The target was the SCP2 sterol-binding domain-containing protein from Robertmurraya.

Target sequence: MLVELQKTVNEWNNRSHLLPFLKKASTVICIKSEDEVFFIHISKGNVELLLEGNHHIDAQLQGKKDHLLSLLRGEFKLRQAMVSNLVTLQASFRTTLYLETMFFLVKPYKLVDNI

Starting antibody Fv, with VH and VL each numbered sequentially: VH: EVQLQQSGGELAKPGASVKMSCKSSGYTFMKHLMHWAKQAAGAGLEWIGYISPLNGKAAYNAAFKGKATLAADKSSSTAYMAAAALTSEDSAVYYCARSKQGYLDYWGQGTTLTVSS VL: DVLMTQAPLTLPVSLGDQASISCRSSQALETGNGKTGLEWYLQKPGQSPALLIYKVSNRFSGVPDRFSGSGSGTDFTLKISRVEAEDLGVYYCFQSAHDPRTFGGGTKLEIK

Backbone model:
């Protein structure tokens, strides 16, 4: 899970069109599988992957490791994973929409590669 | 099996520097913070700080800022602590310990530093 | 900095006695997850510290059930229901809730 999280965080930091969304946010996201916990801290236009959290989280994204990996690889959209109960997101409505947008903009589903 | 193997004891003169190591095995080095603690002879434990192998960032107890420097080498799964401008007050056993969600679940055997007077 | 105060400093016991060690923090040790960052370590003579109890009351793997932790807020207790010879050493409480992380001063458990 660590390798895919690092890739996602690097993509969020390296895509200039995401900078306006990153600058607007101050968000701590807990990513939890059955045996691993990681934290993503978005602040001041920067995204950081952390091994241990602090006192506050804004969102908890939880699921089986394989489902979280599929999400991180862009094999399905965050909303699709939530509706299908592949992952659970505990967050405010605004934070949920923000995360759906961030995952969509980095790893959109490929529909046309097989044509 | 998780193991933290620390480097051998050090004898140093006042004003010198030392660098000690903590080699990890039996777990994914990148997934855990590494903490360091000091225990002077006949004294209790004092928290020095930690290093994240993931991003190379360290946090320090203010009492050890400027004294201790923490580092991690991903390729060798080894954490390091350097101490500068040594005095007899730096004579102690130094421990590394990994953390899991805040608690220090495995400890090294300790490295004894003796600074001659 | 969070001050961690242990009592007593030295605890003489006979084998088979119950032992109780107190730890008081200068601040509450609650984390954002509703968990409390309070740990207990035992340092046996000539050994490294070893984890006994994490998050107030959870025994670490391999720790006998004669060890129990309790408390809330700023007041915490480690109890040993029947002291054995292998339990002798120095007990430290530790807070992991605030930076800098801090240890208590230690409680030496020894035979009368």
């Amino acid at each position: 899970m660590l390798v895919e999280l690092q890739k996602t965080v690097n993509e969020w930091n390296n895509r200039s069109h995401l900078l306006p969304f990153l600058k607007k946010a101050s968000t701590v996201i807990c990513i939890k599988s059955e045996d691993e916990v990681f934290f993503i801290h978005i602040s001041k236009g920067n995204v950081e992957l952390l091994l241990e959290g602090n006192h506050h989280i804004d969102a908890q994204l939880q699921g089986k490791k394989d489902h979280l990996l599929s999400l991180l690889r862009g094999e399905f959209k965050l909303r699709q994973a939530m509706v299908s109960n592949l992952v659970t997101l505990q967050a405010s409505f605004r934070t949920t929409l923000y995360l759906e947008t961030m995952f969509f903009l980095v790893k959109p589903y490929k529909l046309v590669d097989n044509i | 099996e998780v193991q933290l193997q620390q480097s051998g004891g050090e004898l140093a003169k006042p004003g010198a520097s030392v660098k000690m190591s903590c080699k990890s095995s039996g777990y994914t080095f990148m997934k855990h913070l590494m903490h360091w603690a000091k225990q002077a002879a006949g004294a209790g434990l004092e928290w020095i700080g930690y290093i994240s192998p993931l991003n190379g960032k360290a946090a320090y107890n203010a009492a050890f800022k400027g004294k201790a420097t923490l580092a991690a080498d991903k390729s060798s799964s080894t954490a390091y602590m350097a101490a500068a401008a040594l005095t007899s007050e730096d004579s102690a056993v130094y421990y590394c310990a990994r953390s899991k969600q805040g608690y220090l679940d495995y400890w090294g055997q300790g490295t004894t530093l003796t600074v001659s007077s | 900095d969070v001050l961690m105060t242990q009592a007593p400093l030295t605890l003489p016991v006979s084998l088979g006695d119950q032992a109780s060690i107190s730890c008081r923090s200068s601040q509450a040790l609650e984390t954002g997850n509703g968990k409390t960052g309070l740990e207990w370590y035992l340092q046996k003579p000539g050994q490294s510290p070893a984890l006994l109890i994490y998050k107030v009351s959870n025994r670490f793997s391999g720790v006998p059930d004669r060890f129990s932790g309790s408390g809330s807020g700023t007041d915490f207790t480690l109890k040993i229901s029947r002291v054995e010879a292998e339990d002798l050493g120095v007990y430290y409480c530790f807070q992991s809730a605030h930076d800098p992380r801090t240890f208590g001063g230690g409680t030496k458990l020894e035979i009368k």

All structures and outcomes below were computational predictions, and none was measured in the laboratory.

The first variant changed VH asparagine 55 to phenylalanine and VL glycine 32 to arginine. It was predicted to bind much more weakly than the baseline, which was the starting design. VH Asn55, in CDR-H2, had only grazed target Glu48, Leu49 and Leu50, while VL Gly32, in CDR-L1, had made a main-chain hydrogen bond with target His55. The variant could not be placed reliably on the target. Either larger side chain may have crowded the interface, and both mutations were discarded.

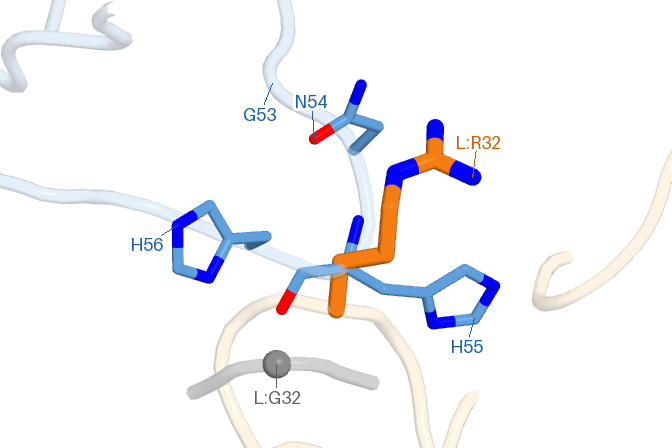
VL glycine 32 to arginine, overlaid on the earlier pose near target Gly53, Asn54, His55 and His56, with the old side chain gray, the new one orange and target residues blue. The close-ups each come from a single predicted structure, whose polar contacts are dashed; the text counts only contacts that most of the models share.

Against the baseline, VH histidine 32 to glutamine with VH proline 53 to phenylalanine was predicted to leave a far poorer binder. Both original residues, in CDR-H1 and CDR-H2 respectively, had lain at the margin of target Leu51, and no dependable complex emerged after their replacement. Such light contacts did not explain so large a loss, although removing a proline can alter the shape of a loop.

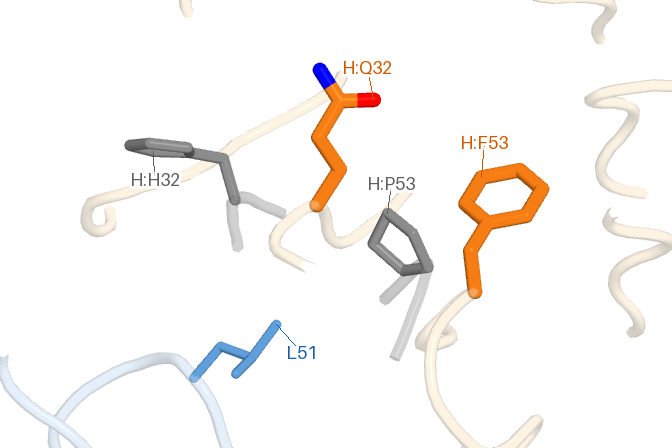
VH histidine 32 to glutamine and VH proline 53 to phenylalanine, with target Leu51.

With VH serine 52 changed to lysine and VL alanine 97 to glutamine, the target was expected to find the antibody a much looser partner. VH Ser52 had brushed target Leu51, and the backbone of VL Ala97, in CDR-L3, had hydrogen-bonded to target His55. The variant's binding mode was uncertain. A long, charged lysine may have fitted badly beside the leucine, but its effect could not be separated from that of the glutamine.

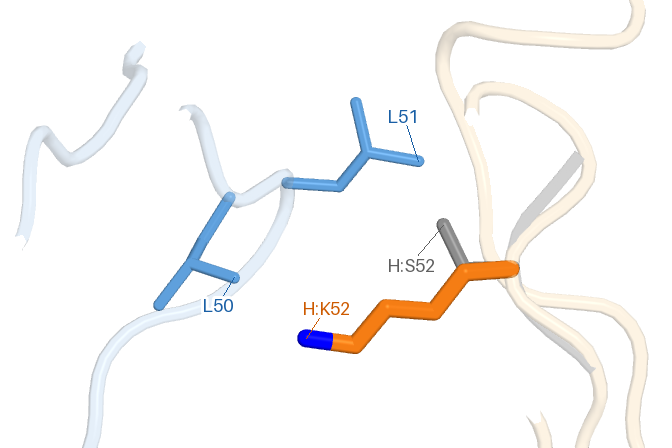
VH serine 52 to lysine, overlaid on the earlier pose beside target Leu50 and Leu51.

VH leucine 54 to valine, combined with VL arginine 101 to lysine, gave a likely poorer binder than the baseline. VH Leu54 had rested against target Leu2, Leu49 and Leu51, a hydrophobic patch where a helix met a strand and the following loop. The shorter valine no longer reached Leu49, although VH Pro53 settled against target Leu51. In CDR-L3, VL Arg101 had just reached target Glu52, whereas lysine made no consistent contact. Both mutations were conservative, yet either loss of reach could have mattered.

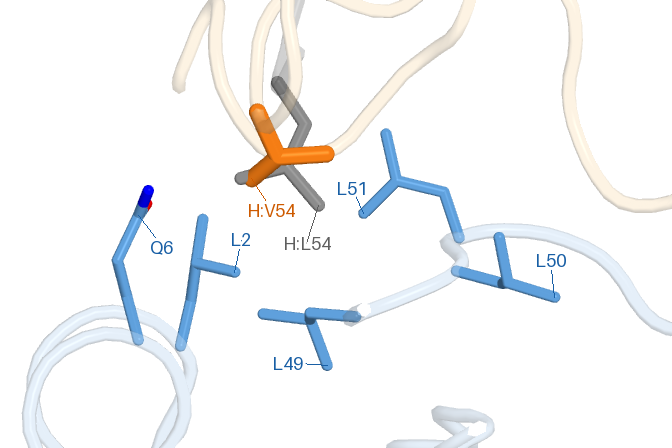
VH leucine 54 to valine, with target Leu2, Gln6, Leu49, Leu50 and Leu51.

VH serine 52 to glycine was evaluated alone, and this variant was predicted to bind far more weakly than the baseline. The serine's marginal contact with target Leu51 hardly accounted for the result, but without it the complex could not be modelled with confidence. Glycine may have made CDR-H2 too flexible or removed a polar group that supported the loop.

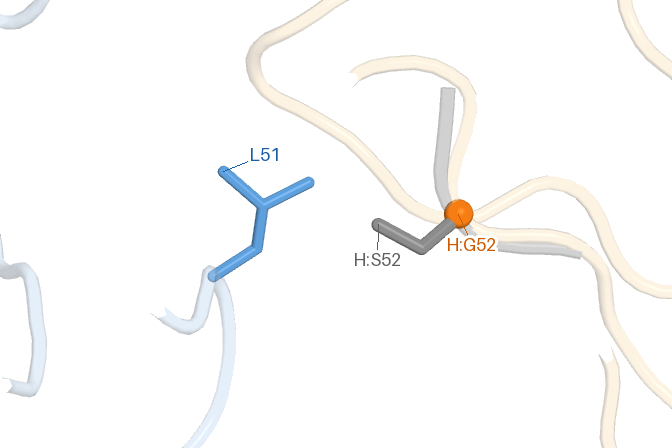
VH serine 52 to glycine, overlaid on the earlier pose next to target Leu51.

Relative to the baseline, VH leucine 33 to serine and VH asparagine 55 to tyrosine were predicted to yield a much poorer binder. VH Leu33, in CDR-H1, had lain against target Leu51 and Glu52, and serine offered little bulk to replace it. No trustworthy pose was obtained. This had now happened with both phenylalanine and tyrosine at VH 55, suggesting that a ring was unwelcome beside the target's Glu48 to Leu50 strand, although neither was tested alone.

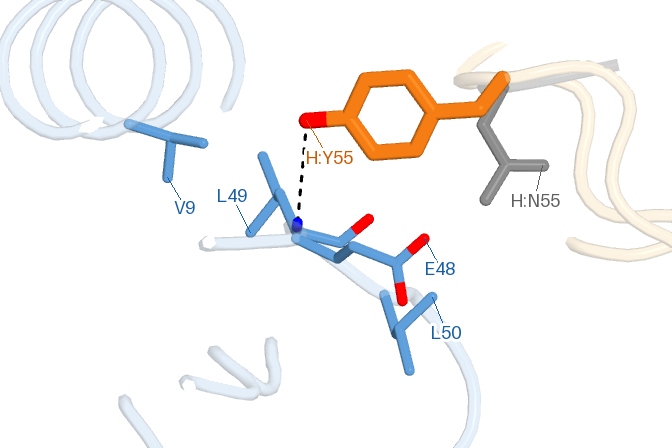
VH asparagine 55 to tyrosine, with target Val9, Glu48, Leu49 and Leu50.

When VL threonine 31 to serine and VL glycine 32 to asparagine were introduced, the target was expected to find the antibody a tighter partner. VL Ser31 sat against target His55, which the threonine had only skimmed. VL Asn32 kept the main-chain bond to His55, added hydrogen bonds to target His56 and the Ile57 backbone, and lay against both residues. Elsewhere, VL Asn33 met target Ile57, VH Gln101 met target Val37, and VL Ala97 gained a main-chain bond with target His55. A compact amide, able to donate and accept hydrogen bonds, appeared well suited to this loop, though the serine may have shared the credit. This variant became the baseline.

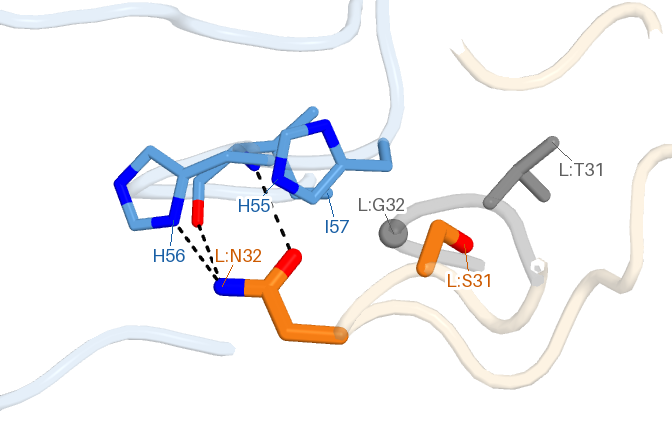
VL glycine 32 to asparagine and VL threonine 31 to serine, with target His55, His56 and Ile57.

VH methionine 30 to leucine, together with VL asparagine 33 to tyrosine, produced a likely better binder than the baseline. VH Leu30, like the methionine, stayed at the fringe of target Leu2 and Leu51. VL Tyr33 retained the contact with target Ile57, extended to Phe39 and hydrogen-bonded to the Asn54 backbone. Its ring and hydroxyl plausibly matched a site that offered both hydrophobic side chains and exposed main chain. The contacts of VH Gln101 with target Val37 and of VL Asn32 with the Ile57 side chain were lost. Both mutations were carried forward.

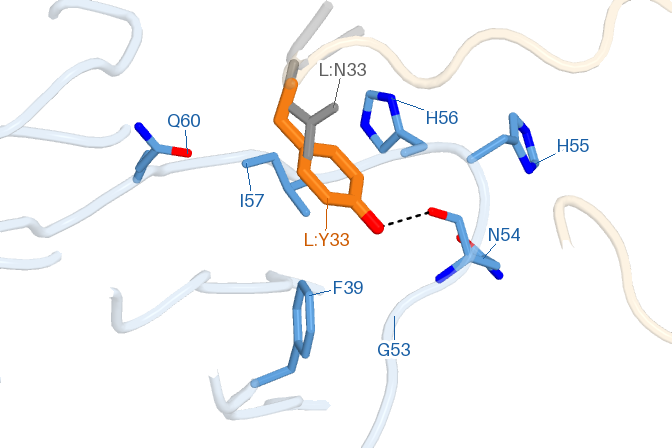
VL asparagine 33 to tyrosine, with target Phe39, Gly53 through Ile57, and Gln60.

The next variant changed VH leucine 33 to histidine and VL histidine 98 to tyrosine. It was predicted to bind more strongly than the baseline. VH His33 preserved the leucine's packing against target Leu51 and Glu52, reached Leu50, and formed hydrogen bonds to Glu52 and the Leu51 backbone. The imidazole thus seemed to supply both bulk and polarity. VL Tyr98 lay against target His55, as its predecessor had.

The surrounding contacts also shifted. VH His35 bonded to target Glu52, and VH Leu54 and VH Asn55 engaged target Gln6. In exchange, VH Leu54 left target Leu51, VH Lys57 lost its salt bridge with target Glu48, and VH Gly102 lost its backbone bond to target Glu52. The pair joined the baseline with their separate contributions unresolved.

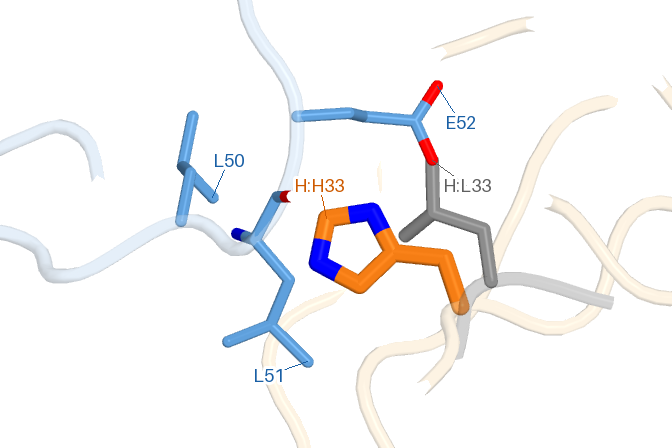
VH leucine 33 to histidine, with target Leu50, Leu51 and Glu52.

Against this baseline, VH asparagine 55 to glutamine and VL alanine 97 to glutamine were predicted to leave a poorer binder. VH Gln55 kept the hydrogen bond to target Gln6 and touched Leu49, but lost the asparagine's packing against Gln6 and its bond to the Leu49 backbone. VL Gln97 kept the main-chain bond with target His55, packed against that residue and bonded to the Asn54 backbone. The salt bridge from VH Lys57 to target Glu48 also returned. The longer amide at VH 55 may have fitted less well, but the mixed changes gave no clear explanation, and neither mutation was kept.

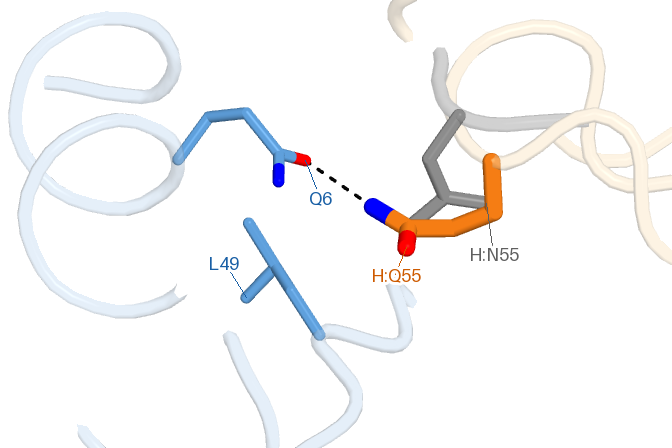
VH asparagine 55 to glutamine, with target Gln6 and Leu49.

With VL tyrosine 33 reverted to asparagine, the target was expected to find the antibody a far looser partner. The asparagine touched only target Ile57, giving up Phe39 and the Asn54 backbone. VH Asn55 also lost its bonds to target Gln6 and the Leu49 backbone. Renewed contacts of VH Leu54 with target Leu51 and VH Lys57 with target Glu48 evidently did not compensate. This single mutation isolated VL Tyr33 as a major contributor to predicted binding, and the tyrosine was retained.

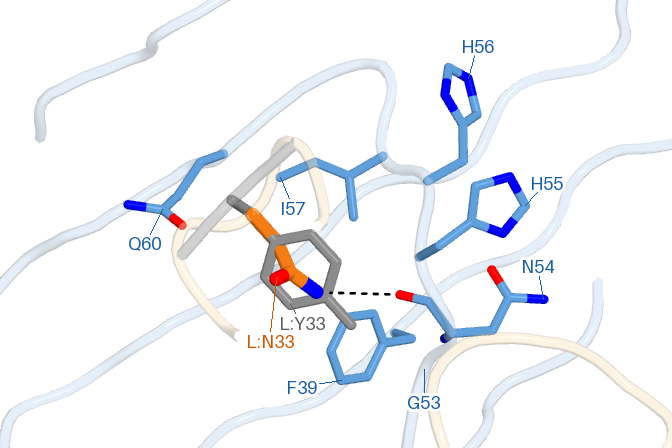
VL tyrosine 33 to asparagine, with target Phe39, Gly53 through Ile57, and Gln60.

VL glutamate 30 to glutamine, paired with VL tyrosine 33 to asparagine, gave a binder likely much poorer than the baseline. VL Gln30 lost the glutamate's faint contact with target His55, VL Asn33 again reached only target Ile57, and VH Asn55 lost its bond to target Gln6. Removal of the tyrosine was enough to account for the result, and neutralizing VL 30 did not rescue it.

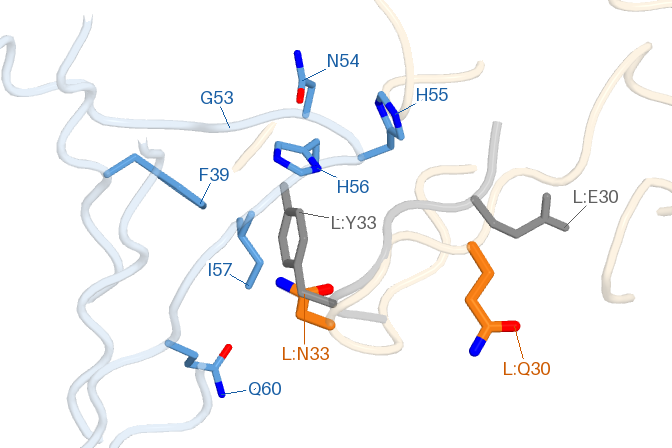
VL tyrosine 33 to asparagine and VL glutamate 30 to glutamine, with target Phe39, Gly53 through Ile57, and Gln60.

VH histidine 33 to glutamate was evaluated with VL asparagine 32 to lysine. This variant was predicted to bind much more weakly than the baseline, and its position on the target was unresolved. Glutamate put a negative charge where VH His33 had bonded to target Glu52, which probably caused repulsion. Lysine removed the amide that had engaged target His56 and Ile57. Like arginine earlier, a long cation at VL 32 may have suited this loop poorly, but both had been accompanied by another mutation.

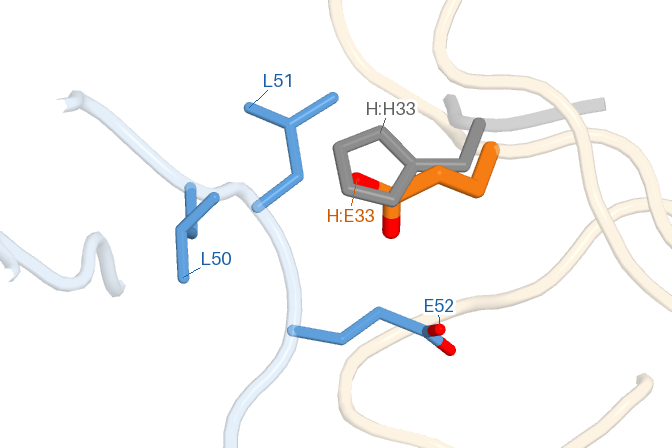
VH histidine 33 to glutamate, with target Leu50, Leu51 and Glu52.

Compared with the baseline, VH lysine 31 to histidine and VL arginine 101 to glutamate were predicted to make a poorer binder. VH Lys31 had by then only loosely approached target Leu2, Glu36 and Leu51, and histidine packed against Leu2. VL Arg101 had formed a salt bridge with target Glu52 in the baseline, and glutamate replaced it with closely opposed negative charges. That repulsion was the more probable cause, and the baseline was kept.

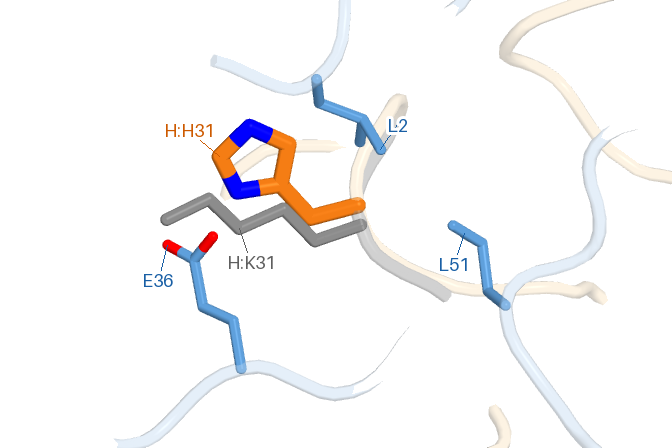
VH lysine 31 to histidine, with target Leu2, Glu36 and Leu51.

When VH serine 52 was changed to asparagine, the target was expected to find the antibody a tighter partner. The serine had made no persistent target contact in this baseline, whereas VH Asn52 hydrogen-bonded to target Glu48 and the Leu49 backbone. VH Asn55 gave up its bonds to target Gln6 and the Leu49 backbone to engage Glu48, and VH Leu54 regained target Leu51. Taken with the glycine and lysine variants, this suggested that the position favored a short polar side chain just long enough to reach the strand. The mutation was kept.

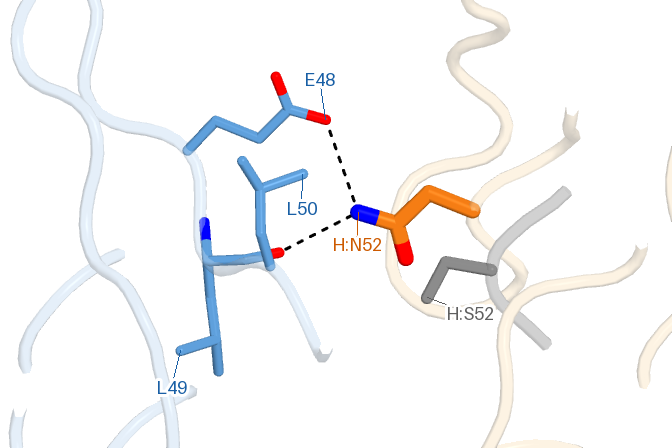
VH serine 52 to asparagine, with target Glu48, Leu49 and Leu50.

This variant was the best overall, with a confidently modelled interface and much stronger predicted binding than the starting design. It had acquired VH Leu30, His33 and Asn52, and VL Ser31, Asn32, Tyr33 and Tyr98.

Final sequence: VH: EVQLQQSGGELAKPGASVKMSCKSSGYTFLKHHMHWAKQAAGAGLEWIGYINPLNGKAAYNAAFKGKATLAADKSSSTAYMAAAALTSEDSAVYYCARSKQGYLDYWGQGTTLTVSS VL: DVLMTQAPLTLPVSLGDQASISCRSSQALESNYGKTGLEWYLQKPGQSPALLIYKVSNRFSGVPDRFSGSGSGTDFTLKISRVEAEDLGVYYCFQSAYDPRTFGGGTKLEIK

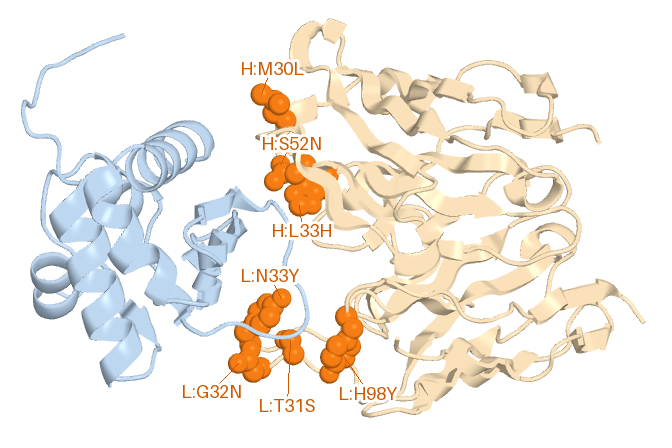
The final complex, with the target pale blue, the binder pale orange and side chains that differ from the start as orange spheres.

The predictions favored a binder that followed the target from Glu48 to Ile57, bonding to its backbone while covering the hydrophobic patches on either side. On VH, they favored short amides at 52 and 55 facing target Glu48, and leucine at 54, beside VH Pro53, over the patch of target Leu2, Leu49 and Leu51. Target Glu52 was best met by hydrogen-bond donors and a positive charge, supplied by VH His33, His35 and Ser99 and VL Arg101. On VL, Ser31, Ala97 and Tyr98 surrounded target His55, a compact amide at 32 engaged target His56 and Ile57, and tyrosine at 33 covered target Phe39 and Ile57 while bonding to the Asn54 backbone.

Single mutations gave the firmest support to VL Tyr33 and VH Asn52, and argued against asparagine at the former position and glycine at the latter. Less certainly, because they were tested in pairs, the predictions disfavored acidic residues near target Glu52, long cations at VL 32 or VH 52, aromatic rings at VH 53 or 55, and smaller side chains at VH 33 or 54.